The target was an ACB domain-containing protein from Basidiomycota: MRYTSAQFDKAVATVGQLPKDGPVKPSQPDQLVFYGLYKQATVGDVNTSRPGMMDFVGKAKWDAWKNNEGLSSDDAKSKYVEAFLDILAKNDNEEGAKYKAEIEFA

The starting binder was a nanobody, numbered sequentially along its chain: QGQLVESGGGLVQPGGSLRLSCADAGDWIRLHTMAWYRQAPGKERELVARIISMGDIKYADFVKGRFTISRDNAKSTLYLQMNSLKPEDTAMYYCARGSPHFPGEVYWGQGTRVTVSA

Folding the sequences together gives this model.
């Protein structure tokens, strides 16, 4: 199911403002998935060289972005929303249900 | 890509006003936490004001109602309206953009200089 740019924008804002102590806690791999789809949606295909040996975080981020190479902006936006909603569905809690509703009605 | 470009700095007398602007070529101001920081000579960079994507705003204590942070999403521009300027507000002012996915990552503009003196 495709999602709109407005729903994508709401999902990104929600991810970036999740309380540290709240019940919705994306893992580090989840955040890399979100980041990679975000970069694909907003910039397009990777357009930088893979970072050098000592930049482990930079390599992980670049690889997460590269993994989405070829997706259109609209497809990347939809996959971002799907990935976050999947996280919310796994953790069936009141806070997550609120976020889901806010994104769906965005 | 997504460069932040500050403008609006200059020389102003005490009690005067300036409006700083920060243009975001990537059009991401609405999606990111945005902030103004300042750095006076010999001092550490310090927060002036912060606005999150949902609209919550925080000001440093020294602002005391004199400054207002705002954004214009249609123009992809962040503003800092500075009123009742004092000599101690003299500093390089920086626009900053946070990451929604990696807390602590900050992208900085080049800065714009504000000088407040008679």

All structures and outcomes below were computed predictions, and none was measured in an experiment.

Round 1. After L31F/F102S, the predicted affinity for the target was far lower. In the parent sequence, the best design so far, CDR1 residue L31 had rested against target D9 and Y38, and CDR3 residue F102 against target L32, Y35 and K61. The variant could not be placed reliably. Crowding at 31 or loss of the ring at 102 may have been responsible, but the pair did not separate them.

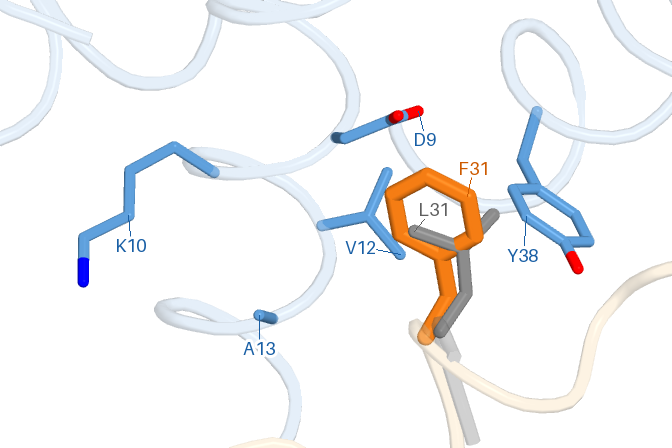
L31F laid onto the parent pose near target D9, V12 and Y38, with the old side chain gray, the new one orange and target residues blue. These views use one predicted model apiece and draw its polar contacts as dashes; a bond that most other predictions lack is treated as absent in the text.

Round 2. With E105Y in the binder, modelled binding went down sharply. E105 in CDR3 had formed a salt bridge with target K61, and no dependable pose emerged for the variant. Tyrosine is neutral and bulkier, so the lost charge pairing was a likely cause.

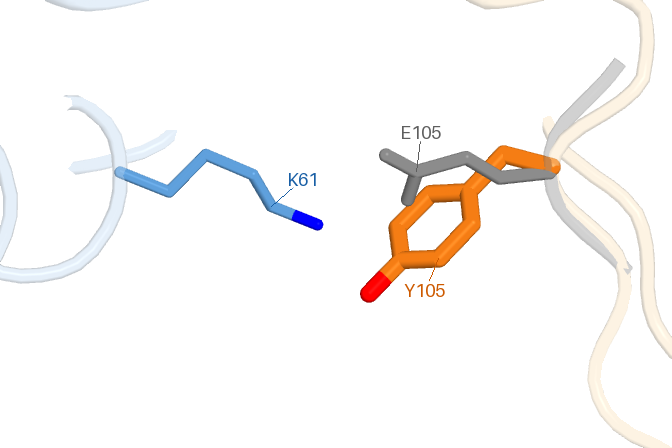
E105Y overlaid on the parent pose beside target K61.

Round 3. S53F gave what was predicted to be a far poorer binder than the parent sequence. The small CDR2 serine had hydrogen-bonded to target Q17. The variant's placement was uncertain, but a phenyl ring plausibly needed more room than this spot beside the target helix offered.

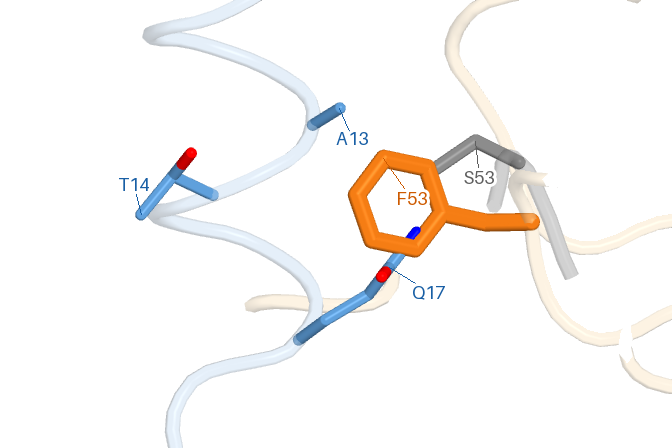
S53F overlaid on the parent pose, with target A13, T14 and Q17.

Round 4. The binder bearing F102N underperformed the parent sequence by a wide margin in the prediction. F102 had lain against target L32, Y35 and K61, whose side chains all offer nonpolar surface to a ring. A short polar amide probably could not cover that patch, though its own contacts were unresolved. This also showed that replacing F102 could be costly with binder L31 intact.

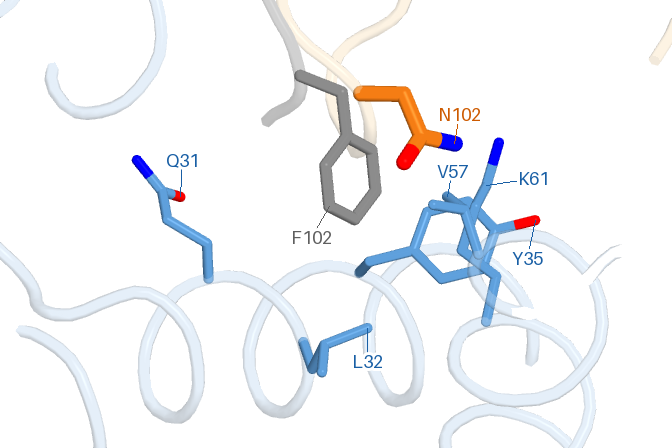
F102N laid onto the parent pose among target Q31, L32, Y35 and K61.

Round 5. After P100K, the computed affinity was much lower. P100 in CDR3 had sat against target V12, and the variant had no trustworthy pose. Lysine would bring a long, charged chain to a nonpolar contact, and giving up proline may also have loosened the loop carrying binder H101 and F102.

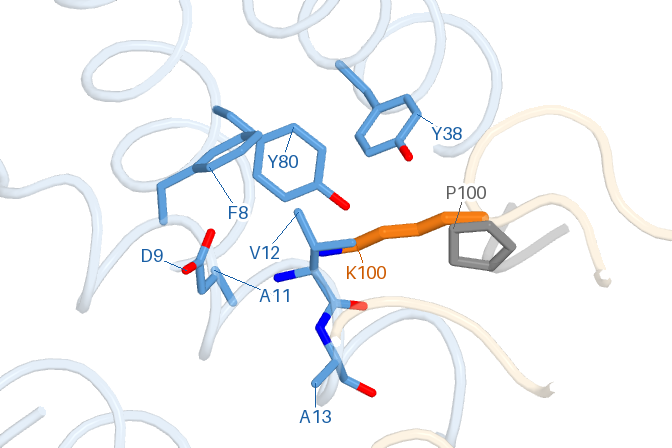
P100K superimposed on the parent pose near target V12, Y38 and Y80.

Round 6. When W28V/E105Y was made, predicted binding went down. W28 in CDR1 had touched target T42, and binder E105 had paired with target K61; neither new side chain could be located with confidence. The drop was smaller than with E105Y alone, which tentatively suggested that replacing the bulky tryptophan offset part of the damage.

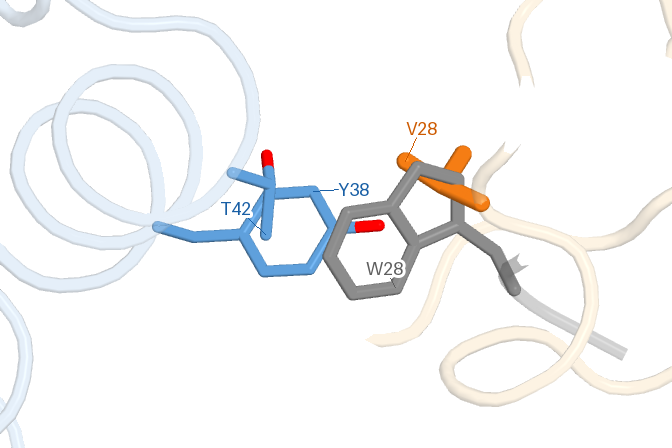
W28V with target Y38 and T42.

Round 7. S53M made for a far poorer predicted binder than the parent sequence. Methionine could not reproduce the hydrogen bond from serine to target Q17, and the modelled complex was unreliable. A flexible chain had now fared as badly as a rigid ring, consistent with limited space, although the lost bond remained a possible factor.

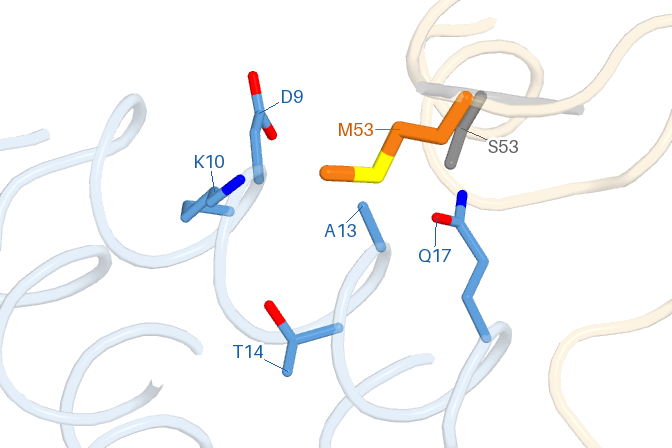
S53M laid onto the parent pose near target K10, A13 and Q17.

Round 8. The binder bearing H101V was computed to fall far short of the parent sequence. H101 had nestled among target F34, Y35, Y38 and Y80 and hydrogen-bonded to Y80. The variant lacked a convincing pose. Valine is short and has no polar side-chain atoms, so it probably matched neither the shape nor the bonding of this aromatic pocket.

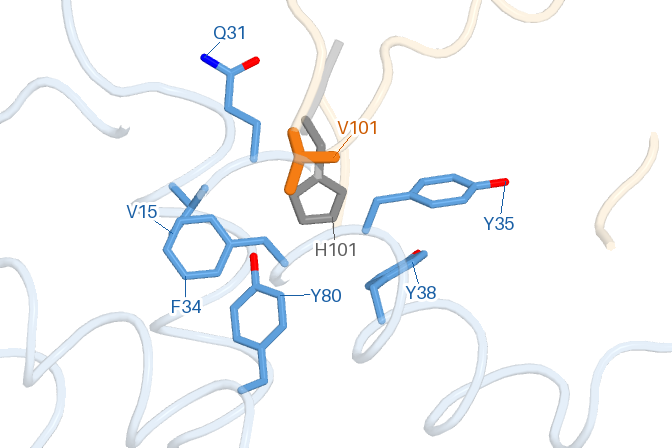
H101V with target F34, Y35, Y38 and Y80.

Round 9. After H32I, the expected affinity was far lower. H32 in CDR1 had both leaned on target Y38 and hydrogen-bonded to it. Where isoleucine would sit was unclear, but its branched hydrocarbon could supply neither a flat ring nor that bond, which may explain the loss.

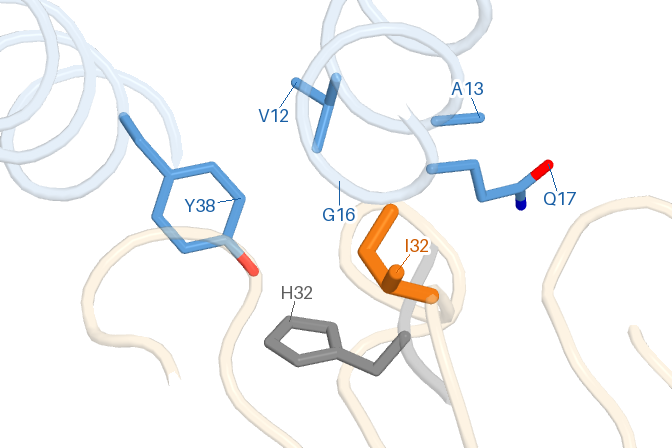
H32I overlaid on the parent pose near target V12, G16 and Y38.

Round 10. With H101Y, modelled binding dropped steeply. The variant gave no reliable contacts to compare with those of histidine in the pocket around target Y80. Tyrosine is aromatic and can hydrogen-bond, yet it is longer. Taken with H101V, this suggested that the pocket depended on histidine's particular size and nitrogen placement.

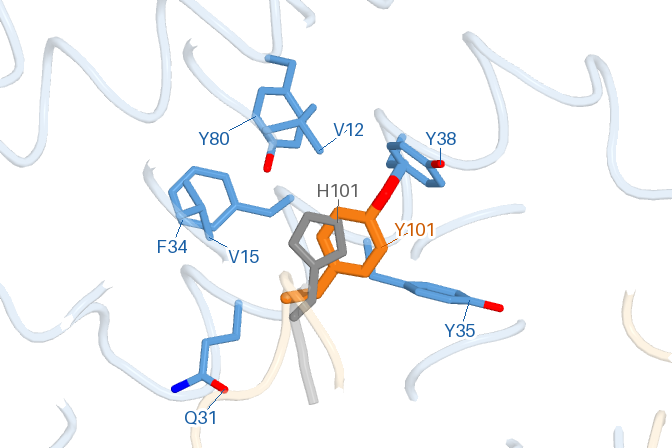
H101Y with target V15, F34, Y35, Y38 and Y80.

Round 11. R30N yielded a much poorer binder than the parent sequence, by prediction. R30 in CDR1 had made a salt bridge with target D9. The new pose was uncertain, but asparagine lacks both the charge and the reach that this pairing presumably needed. The starting design remained the parent sequence.

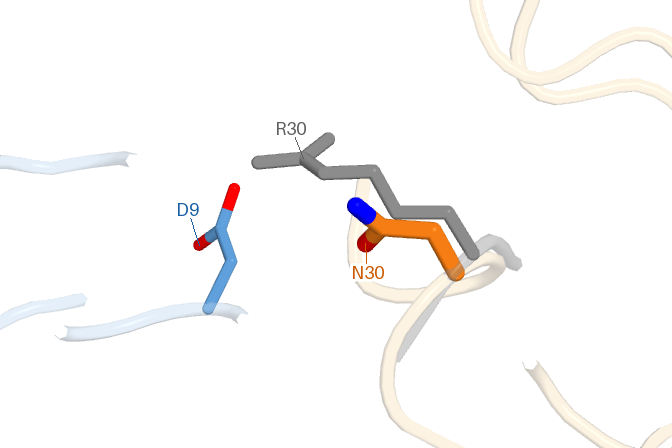
R30N laid onto the parent pose beside target D9.

Round 12. The binder bearing W28P outperformed the parent sequence by a large predicted margin. Proline kept the contact that tryptophan had made with target T42. Elsewhere, binder D27 gained a salt bridge with target K39, and binder F102 reached target Q31. A compact residue that restricts the backbone may have set CDR1 in a better shape, in keeping with the hint from W28V that bulk was unhelpful here. W28P was carried forward.

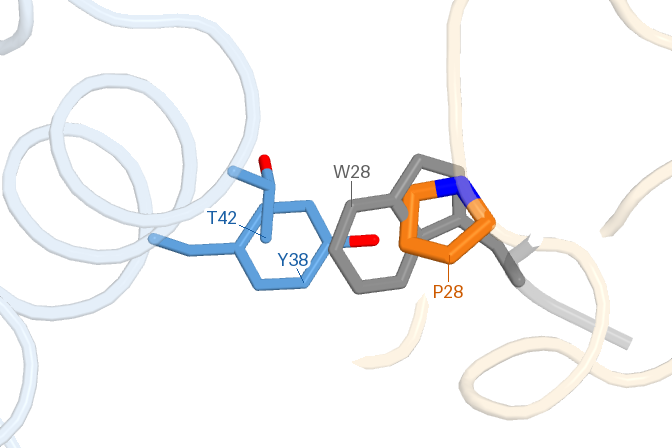
W28P with target Y38 and T42.

Round 13. After D27F/M54H, the predicted affinity was far lower than that of the new parent sequence. Binder position 27 traded its salt bridge with target K39 for contact with target Y38, and binder P28 came away from target T42. In CDR2, M54 had touched target A13, whereas H54 met target K10, A13 and Q17 and hydrogen-bonded to Q17. The CDR1 losses may have outweighed these added contacts, but neither swap was tested alone.

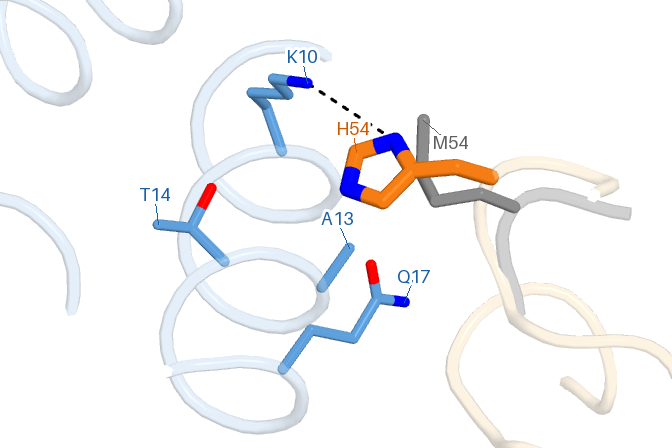
M54H with target K10, A13 and Q17.

Round 14. When H101Y was made again, now alongside P28, computed binding went down heavily. As before, replacing the histidine that filled the target's aromatic pocket left no credible pose. The change in CDR1 had evidently not made that pocket more tolerant of tyrosine.

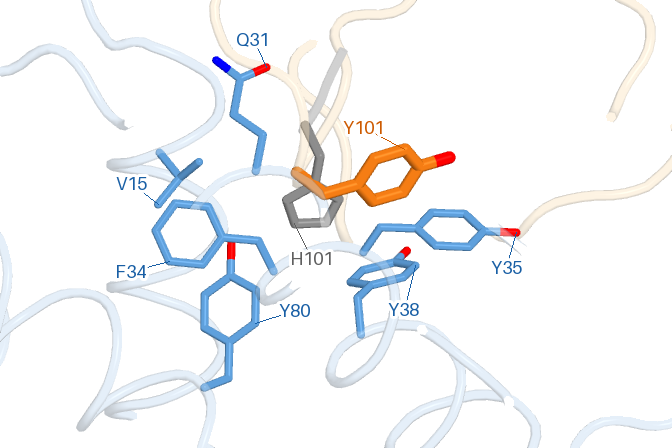
H101Y with target Q31, F34, Y35, Y38 and Y80.

Round 15. S53A was predicted to give a better binder than the parent sequence. Serine had hydrogen-bonded to target Q17, while alanine settled against target A13. The hydroxyl was therefore dispensable in this background, making size the likelier problem with phenylalanine and methionine. A methyl group seemed well suited to this close, nonpolar contact, and S53A joined the parent sequence.

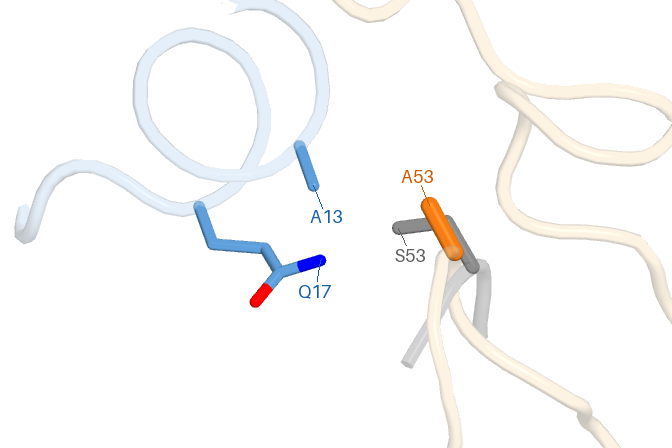
S53A with target A13 and Q17.

Round 16. The binder bearing R30K/M54L outperformed the parent sequence in the prediction. K30 preserved the salt bridge to target D9, supporting the idea that R30N had suffered from losing its charge. L54 retained methionine's contact with target A13 and also reached target D9, perhaps because a branched chain fitted the helix surface more closely. Neither swap could be credited alone, and both were kept.

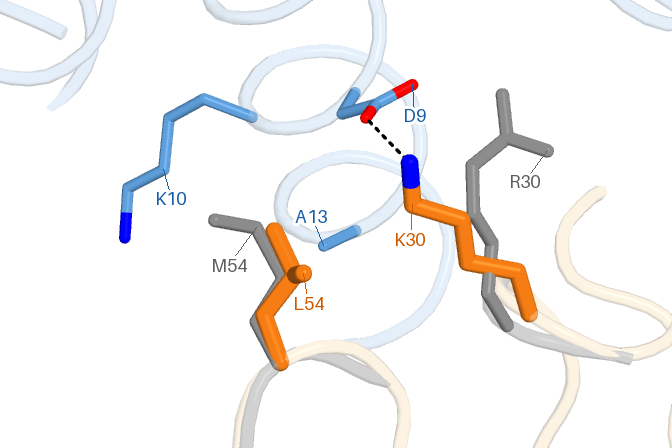
M54L and R30K with target D9, K10 and A13.

The best design overall carried W28P/R30K/S53A/M54L, had a confidently modelled interface and was predicted to bind far better than the start: QGQLVESGGGLVQPGGSLRLSCADAGDPIKLHTMAWYRQAPGKERELVARIIALGDIKYADFVKGRFTISRDNAKSTLYLQMNSLKPEDTAMYYCARGSPHFPGEVYWGQGTRVTVSA

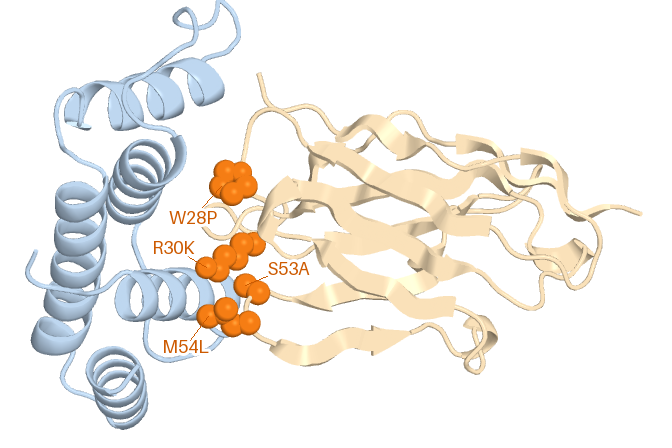
The whole final complex, with the target pale blue, the binder pale orange and side chains that differ from the start as orange spheres.

The predictions favored a binder that covered the target's aromatic patch with closely fitting rings. Binder H101 sat among target F34, Y35, Y38 and Y80, binder F102 lay against target Q31, L32, Y35 and K61, and binder H32 hydrogen-bonded to target Y38. Nonpolar L31 and P100 of the binder covered target V12. Around this core, complementary charges were preferred: acidic residues at binder 27 and 105 facing target K39 and K61, and a basic residue at binder 30 facing target D9. Binder Y107 also hydrogen-bonded to target K61, but was never varied.

Compact nonpolar side chains did best at the other varied binder positions: proline at 28 beside target T42, alanine at 53 against target A13, and leucine at 54, although leucine was tested only together with K30. The predictions argued against bulk at 53, valine or tyrosine at 101, isoleucine at 32, lysine at 100, a small polar residue at 102, and swaps that removed a salt bridge.